# Antibody substitutions against a TfoX C-terminal domain-containing protein

Our target is a TfoX C-terminal domain-containing protein from Enterococcus rivorum: MKIEDVDGIGKVSSGKLKKVGIHTAEKLDEVGSKAAFLLVFENVDKSACLSFLYSLEAGCRRMRTVQLPLETKKDLQKFYKSLK

We start from this antibody Fv, numbered sequentially along each chain: VH: EVQLQESGPSLVKPSQTLSLTCSVTGDSITRRLWSWIRKFPGNKLEYMGYIYSERSIDYHPSLKSRISITRDTSKNQYYLQLNSVTTEDTATYYCASYSPSVWGAGTTVTVSS VL: DIVLTQSPATLSVTPGDSVSLSCRASQSVSENLHWYQQKSHESPRLLIKYASQSLSGIPSRFSGSGSGTDFTLSINSVETEDFGMYFCQQSYELLSTFGGGTKLEIK

Backbone model:
């Protein structure tokens, strides 16, 4: 599945993922949301936000961001804050 | 500022295991993807693999059967193991971030009987 | 498997000459092509990222161009400190590959 075809990953977000070598949903699954976020944050967009991180995790799980478990969102938020 | 330092043996005998350590200072190793890169005597560079977590590891296909990259977050270190070495594994080994351009100083390893 | 072919293998020049180094990819890598310099006894240094993006602290005499399969690193008026190895790297695939290198040496 091409990365641009993943629900919740928009055209701008898929462009950023491609710039770091993530071209498919399967590669995103293998890398994981946190590592994919770090790749984009370090190499493409230092302003990458928490909602982008949520969309990557939701993409990995093939669900919408609003469907993410509360514990998952808390873990991702803790990770995101550790980068600031 | 993030700094990387390789350590390990400079001489390894054929058929043995090469083990190297990368010590990371200036940031937690959990906040980046880390890699091992080697340069052969002919000045060829090879990206050996990278690690973000114990489950998120990619290896060069030609090394996949004999390479292992691991980490220890409590020591802020990550490691290279290369099994069954031959003289063709003689190279300068670098630890590096996956982000562009943070490299260790490199360590030269000779595989010789 | 993406192969990067660098040419020439060795380039002998006099300081003050302008030179171009070639990197060709076996398949399109878009703009995901980066250039490194490595001097003797030093770690590689990133010169150009994403084909043509300049970096702070890198002399303006270094520039990059190309996309897809054909890429060029240009050095305008080579200085004595520029002699060494030059490598291209593709990051189109997450596990990247390097070119075989071009040695820039004094004539």
């Amino acid at each position: 599945m091409k990365i641009e075809d993943v629900d919740g990953i928009g055209k701008v977000s898929s462009g950023k993922l491609k710039k770091v070598g993530i071209h498919t949903a399967e590669k995103l699954d293998e890398v994981g949301s946190k590592a994919a976020f770090l790749l984009v944050f370090e190499n493409v967009d230092k302003s990458a936000c928490l909602s982008f991180l949520y969309s990557l995790e939701a993409g990995c799980r093939r669900m919408r961001t609003v469907q993410l478990p509360l514990e998952t969102k808390k873990d991702l938020q803790k990770f995101y804050k550790s980068l600031k | 500022e993030v700094q990387l330092q390789e350590s390990g043996p400079s001489l390894v005998k054929p058929s043995q295991t090469l083990s190297l350590t990368c010590s990371v200072t200036g940031d937690s190793i959990t906040r980046r993807l880390w890699s091992w890169i080697r340069k052969f005597p002919g000045n060829k560079l090879e990206y050996m693999g990278y690690i973000y977590s114990e489950r998120s590891i990619d290896y060069h296909p030609s090394l996949k059967s004999r390479i292992s990259i691991t980490r220890d977050t409590s020591k802020n270190q990550y490691y290279l193991q290369l099994n069954s070495v031959t003289t063709e594994d003689t190279a300068t080994y670098y630890c590096a971030s996956y982000s562009p351009s943070v490299w260790g100083a490199g360590t030269t390893v000779t595989v010789s009987s | 498997d993406i192969v990067l072919t660098q040419s020439p293998a060795t380039l002998s020049v006099t300081p003050g000459d302008s030179v171009s180094l070639s990197c060709r990819a076996s398949q399109s890598v878009s703009e995901n092509l980066h250039w490194y310099q490595q001097k003797s006894h030093e770690s590689p240094r990133l010169l150009i990222k994403y084909a043509s993006q300049s970096l702070s602290g890198i002399p303006s005499r270094f520039s990059g161009s190309g996309s897809g399969t054909d890429f060029t690193l240009s050095i305008n008026s080579v200085e004595t400190e520029d002699f060494g190895m030059y490598f291209c790297q593709q990051s189109y695939e997450l596990l990247s590959t390097f070119g075989g290198g071009t040695k820039l040496e004094i004539k």

Every structure and binding change here is computed, with nothing measured at the bench.

## L:Asn32→Val and L:Gln53→Glu

Introduced into the running best, our starting design, L:Asn32→Val and L:Gln53→Glu produce a large predicted loss in binding. L: marks the light chain and H: the heavy; unprefixed residues are the target's.

In CDR-L1, L:Asn32 hydrogen-bonds to the backbone of Lys18 and Lys19, which a valine side chain cannot do. In CDR-L2, L:Gln53 only grazes Lys19. The variant has no reliable placement, so we cannot say which substitution is responsible.

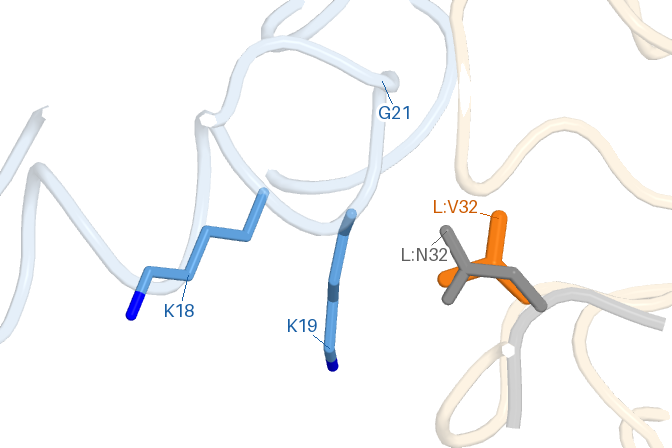
L:Asn32→Val near Lys18, Lys19 and Gly21, with the old side chain gray, the new one orange and the target's residues blue. In every panel, a dashed line is a polar contact in that particular model; the text follows the consensus of the predictions, so the two can differ.

## H:Leu33→Tyr and H:Pro100→Ser

With H:Leu33→Tyr and H:Pro100→Ser, binding is expected to fall far below the running best. H:Leu33, in CDR-H1, rests against Ala35 and Leu39, while H:Pro100, in CDR-H3, makes no lasting contact. Tyrosine may fit that hydrophobic patch poorly, but the new arrangement is too uncertain to tell.

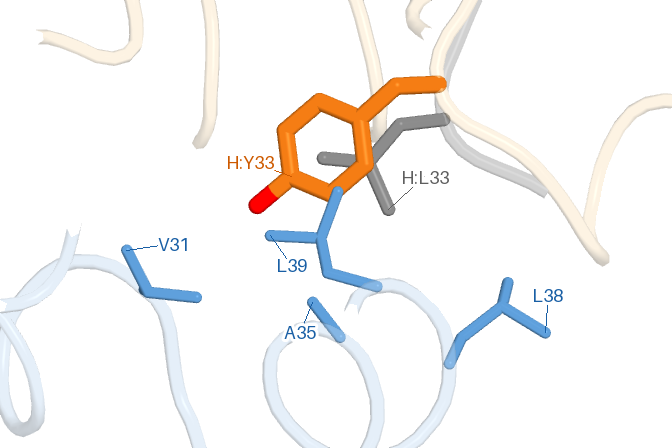
H:Leu33→Tyr beside Val31, Ala35, Leu38 and Leu39.

## H:Tyr52→Ile and L:Leu94→Arg

Carrying H:Tyr52→Ile and L:Leu94→Arg, the modelled complex appears far less stable than the running best. Isoleucine removes the CDR-H2 ring that lies against Lys34, Ala35 and Leu38. Arginine puts a positive charge in CDR-L3, where leucine brushes Lys27 and several nonpolar residues. Either could be costly, and no dependable pose emerges.

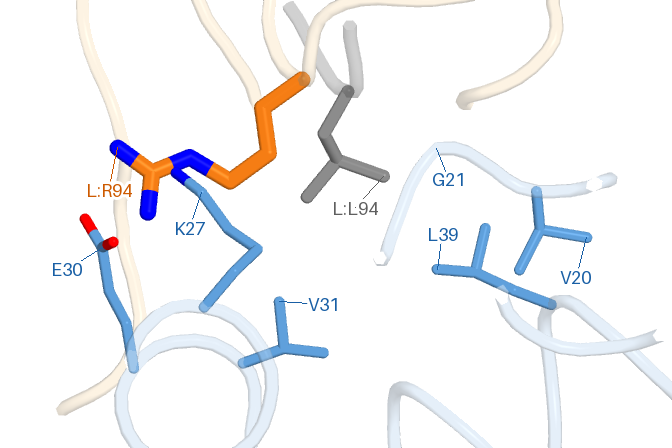
L:Leu94→Arg, laid onto the earlier design's pose, near Val20, Gly21, Lys27, Glu30, Val31 and Leu39.

## H:Ser101→Asp and L:Asn32→Val

Together, H:Ser101→Asp and L:Asn32→Val seem to enhance predicted affinity greatly. L:Val32 trades asparagine's backbone hydrogen bonds for packing against Lys19, whose long hydrocarbon stem can suit a nonpolar neighbor. H:101, in CDR-H3, has no steady contact before or after. Elsewhere, L:Leu94 settles against Gly21, and H:Asp58 loses both its salt bridge to Lys27 and its unfavorable closeness to Glu30.

Notice that this same valine fared badly alongside L:Gln53→Glu, so its company matters. Neither substitution earns the credit alone, and we carry both into the new running best.

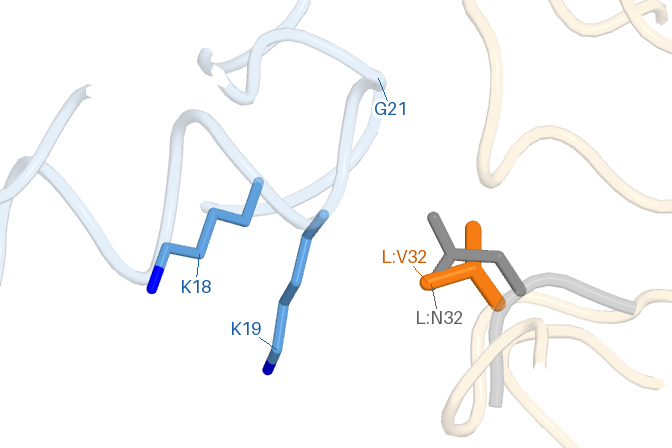
L:Asn32→Val beside Lys18, Lys19 and Gly21.

## H:Ser56→Tyr and L:Glu93→Met

After H:Ser56→Tyr and L:Glu93→Met, the binder likely binds much more loosely. H:Ser56, in CDR-H2, hydrogen-bonds to the backbone of Val31, whereas L:Glu93, in CDR-L3, just skims Gly21. Tyrosine holds its hydroxyl much farther out than serine, possibly spoiling that bond, though we get no trustworthy structure to check.

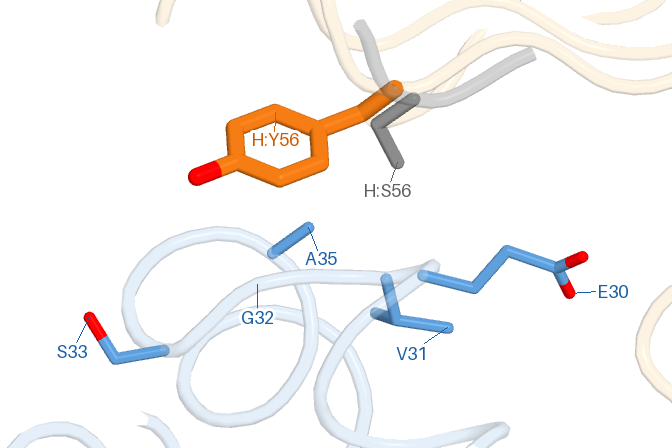
H:Ser56→Tyr near Glu30, Val31, Gly32, Ser33 and Ala35.

## H:Ser56→Ile and L:Ser91→Trp

If H:Ser56→Ile and L:Ser91→Trp are introduced, the predicted verdict for binding is severe impairment. Isoleucine has no hydroxyl to offer the Val31 backbone. Tryptophan adds considerable bulk in CDR-L3, where serine lightly meets Lys19, Val20 and Gly21. A missing bond and crowding are both plausible, but the docking is unresolved.

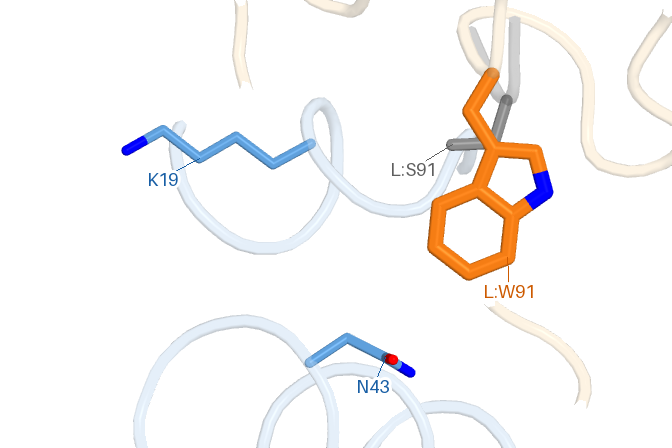
L:Ser91→Trp near Lys19 and Asn43.

## H:Ser99→Asp and L:Tyr92→Trp

In the running best, H:Ser99→Asp and L:Tyr92→Trp produce essentially no net change in predicted binding. In CDR-H3, serine's hydrogen bond to Asn43 fades to a glancing contact. In CDR-L3, tryptophan keeps tyrosine's packing and backbone hydrogen bond with His23, and also reaches Lys18. Meanwhile, L:Lys49 bonds to Asn43 and H:Asp58 regains Lys27. Gains and losses may cancel, and the running best stays.

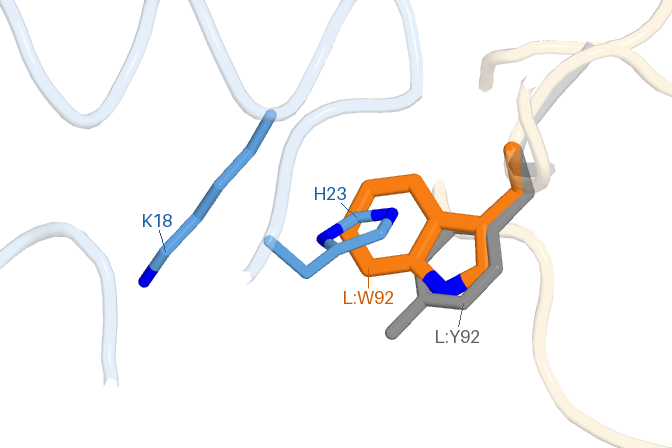
L:Tyr92→Trp beside Lys18 and His23.

## H:Tyr52→Phe and H:Ser56→Met

Once we consider H:Tyr52→Phe with H:Ser56→Met, binding is expected to drop sharply from the running best. Phenylalanine preserves the ring facing Lys34, Ala35 and Leu38, but methionine cannot replace serine's bond to Val31. The antibody finds no convincing position, as with the earlier replacements of H:Ser56.

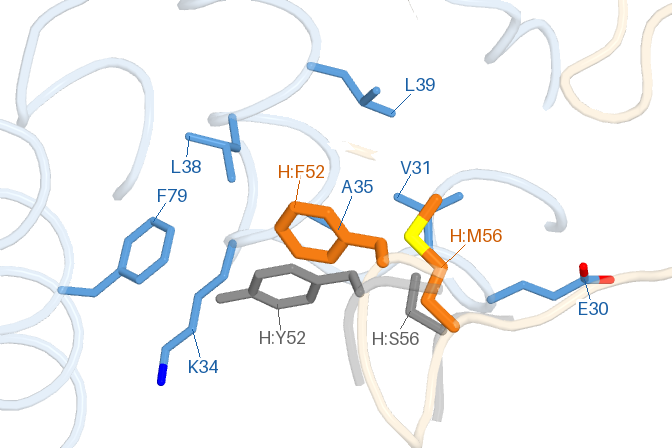
H:Tyr52→Phe and H:Ser56→Met near Glu30, Val31, Lys34, Ala35, Leu38, Leu39 and Phe79.

## H:Tyr52→Phe and H:Tyr98→Trp

With H:Tyr52→Phe and H:Tyr98→Trp, the modelled complex appears about as stable as the running best. H:Phe52 keeps tyrosine's packing partners. In CDR-H3, H:Trp98 extends from Leu39 to Val20 and Asn43. H:Leu33 loses Leu38, while H:Asp58 pairs with Lys27.

We keep the running best, but learn something: the hydroxyl at H:52 looks dispensable, which points toward H:Ser56→Met as the likelier problem in the previous variant.

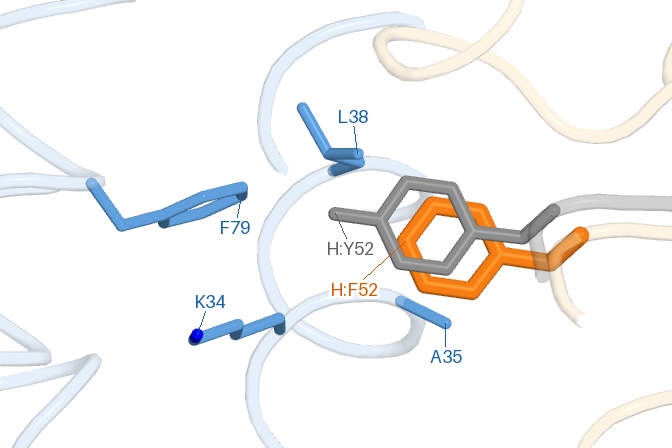
H:Tyr52→Phe beside Lys34, Ala35, Leu38 and Phe79.

## H:Pro100→Gly and L:Val29→Ile

H:Pro100→Gly and L:Val29→Ile seem to enhance affinity in the prediction. Neither position, in CDR-H3 and CDR-L1 respectively, holds a steady target contact before or after. Yet L:Glu31 gains a salt bridge to Lys19, and H:Asp58 recovers its bridge to Lys27, again close to the like-charged Glu30.

Glycine's flexibility or isoleucine's extra bulk may reposition the loops, though the contacts do not show how. Both substitutions join the running best.

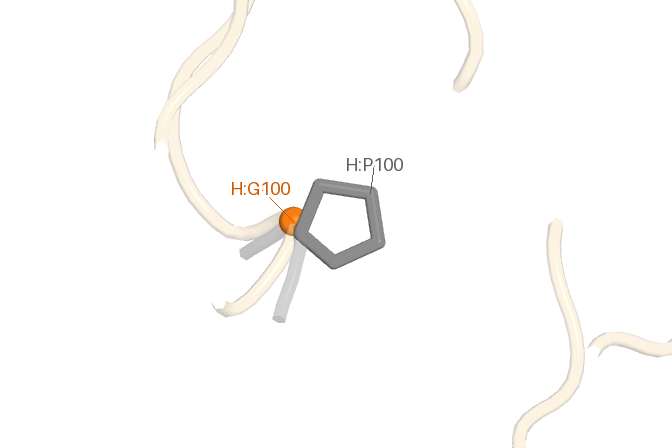
H:Pro100→Gly, with no target residue close enough to be drawn.

## H:Arg32→Lys and L:Tyr50→Trp

Following H:Arg32→Lys and L:Tyr50→Trp, the binder likely holds the target far more loosely. In CDR-H1, lysine keeps arginine's salt bridge to Glu42 but not its packing. In CDR-L2, tryptophan still lies against Lys19 and Asn43 and adds Val44, but loses tyrosine's hydrogen bond to the Lys19 backbone. H:Ser99's bond to Asn43 goes too, as does L:Leu94's packing. Even chemically similar replacements can apparently unsettle the wider interface.

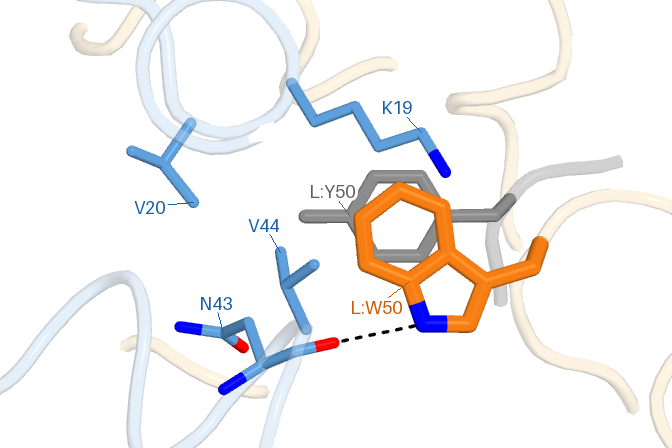
L:Tyr50→Trp beside Lys19, Val20, Asn43 and Val44.

## H:Leu33→Val and H:Ser99→Tyr

If we introduce H:Leu33→Val and H:Ser99→Tyr, the computed verdict is a large impairment of binding. Leucine spans Ala35, Leu38 and Leu39; the shorter valine reaches only Leu39. Tyrosine leans on Asn43 where serine hydrogen-bonds to Glu42 and Asn43. The H:Arg32 bridge to Glu42 and the L:Lys49 bond to Asn43 also vanish, so both hydrophobic and polar losses may contribute.

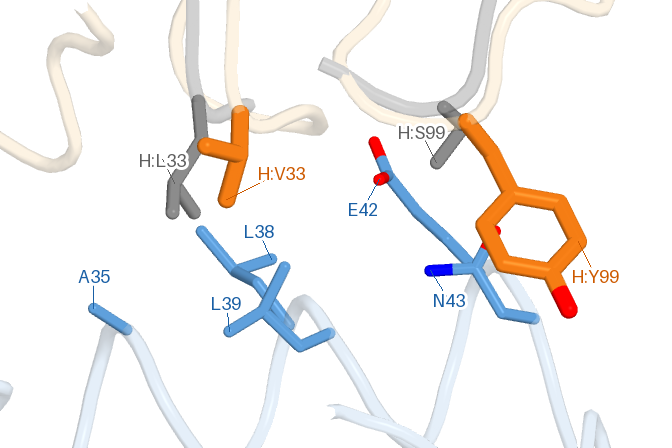
H:Leu33→Val and H:Ser99→Tyr near Ala35, Leu38, Leu39, Glu42 and Asn43.

## L:Tyr50→Gln and L:Leu94→His

Placed in the running best, L:Tyr50→Gln and L:Leu94→His produce a steep loss in predicted binding. Glutamine stays against Asn43 and bonds to its backbone, but abandons Lys19. Histidine keeps leucine's contact with Lys27 and loses Gly21. The heavy chain also gives up contacts with Leu83, Ala35 and Asn43, suggesting that the whole interface shifts.

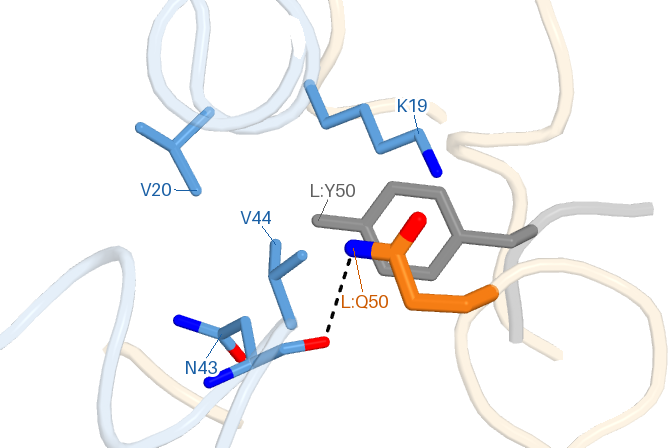
L:Tyr50→Gln beside Lys19, Val20, Asn43 and Val44.

## H:Tyr52→Gln and L:Tyr50→Thr

For the variant with H:Tyr52→Gln and L:Tyr50→Thr, binding is expected to decrease greatly relative to the running best. Each chain loses an aromatic ring, the heavy against Lys34, Ala35 and Leu38, the light against Lys19 and Asn43. Smaller polar side chains probably cannot cover those surfaces, although no credible pose is available to show it.

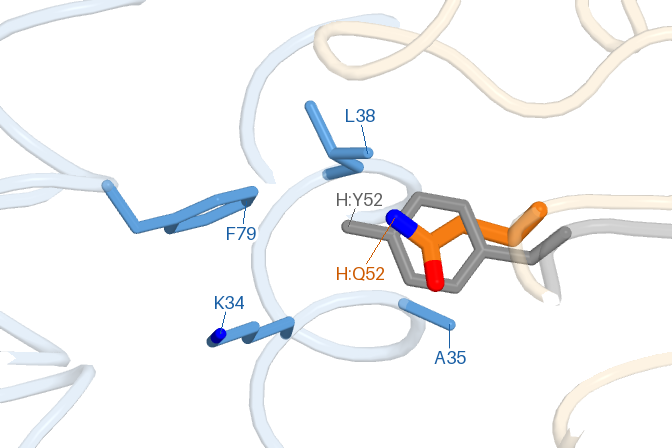
H:Tyr52→Gln near Lys34, Ala35, Leu38 and Phe79.

## H:Leu33→Trp and L:Lys49→His

Bearing H:Leu33→Trp and L:Lys49→His, the modelled complex appears less stable than the running best. Tryptophan retains Ala35 and Leu39, exchanges Leu38 for Val31, and bonds to the Ala35 backbone. At the framework position L:49, histidine touches Asn43 without lysine's hydrogen bond. H:Tyr52 loses Lys34, H:Ser99 loses its Asn43 bond, and H:Asp58 moves away from Glu30. The new contacts seem not to repay those lost.

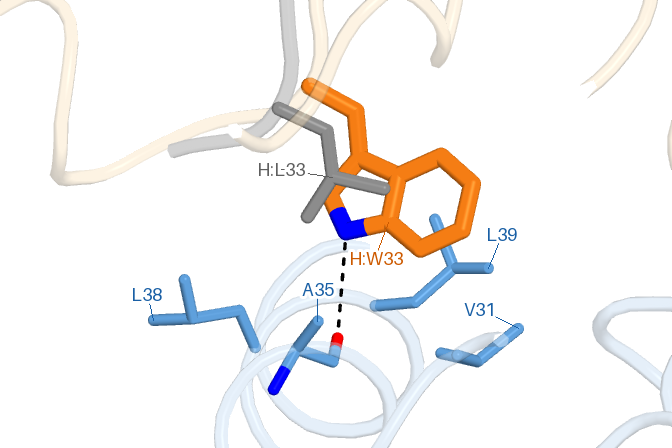
H:Leu33→Trp beside Val31, Ala35, Leu38 and Leu39.

## H:Leu33→Val and L:Tyr50→Ser

H:Leu33→Val and L:Tyr50→Ser seem to diminish predicted affinity greatly. Valine again touches only Leu39, and serine makes no steady contact where tyrosine engages Lys19 and Asn43. The L:Glu31 bridge to Lys19, the H:Ser99 bond to Asn43 and L:Leu94's contact with Lys27 disappear as well. Both side chains are probably too short for these sites.

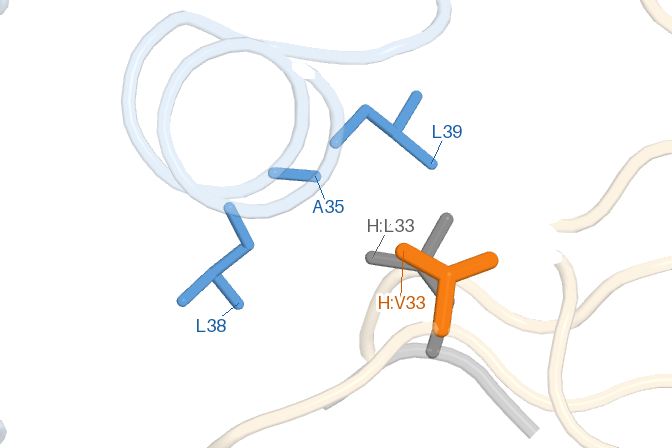
H:Leu33→Val beside Ala35, Leu38 and Leu39.

## The resulting design

Our overall best carries H:Pro100→Gly, H:Ser101→Asp, L:Val29→Ile and L:Asn32→Val. It is predicted to bind far better than the start, with a confidently modelled interface.

Its sequence is: VH: EVQLQESGPSLVKPSQTLSLTCSVTGDSITRRLWSWIRKFPGNKLEYMGYIYSERSIDYHPSLKSRISITRDTSKNQYYLQLNSVTTEDTATYYCASYSGDVWGAGTTVTVSS VL: DIVLTQSPATLSVTPGDSVSLSCRASQSISEVLHWYQQKSHESPRLLIKYASQSLSGIPSRFSGSGSGTDFTLSINSVETEDFGMYFCQQSYELLSTFGGGTKLEIK

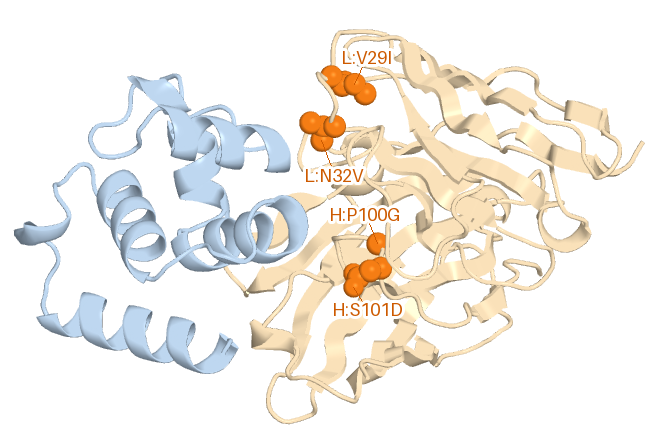
The whole final complex, with the target pale blue, the binder pale orange and the side chains that differ from the start as orange spheres.

## What this target wants

So what do the predictions favor? Because substitutions come in pairs, these preferences are inferences. Over the helical patch of Ala35, Leu38 and Leu39, they favor leucine at H:33 and an aromatic ring, tyrosine or phenylalanine, at H:52. H:98 accepts tyrosine or tryptophan against Leu39, as L:92 does against His23.

Around Lys19, they favor tyrosine at L:50, which combines packing with a backbone hydrogen bond, supported by valine at L:32 and a negative charge at L:31. Leucine at L:94 covers Gly21 and Lys27.

The polar contacts favor a small serine at H:56 for the Val31 backbone and arginine at H:32 for Glu42. H:Ser99 and L:Lys49 bond to Asn43, though aspartate is tolerated at H:99 alongside L:Trp92. H:Arg31 holds Ser82 and Leu83, and H:Asp58 pairs with Lys27, but neither is varied here.

The predictions argue against resizing H:33, enlarging H:56, removing the ring at H:52, or replacing L:Tyr50 or L:Leu94. They favor preserving these anchors and adjusting the loop residues around them, including those that make no steady contact with the target.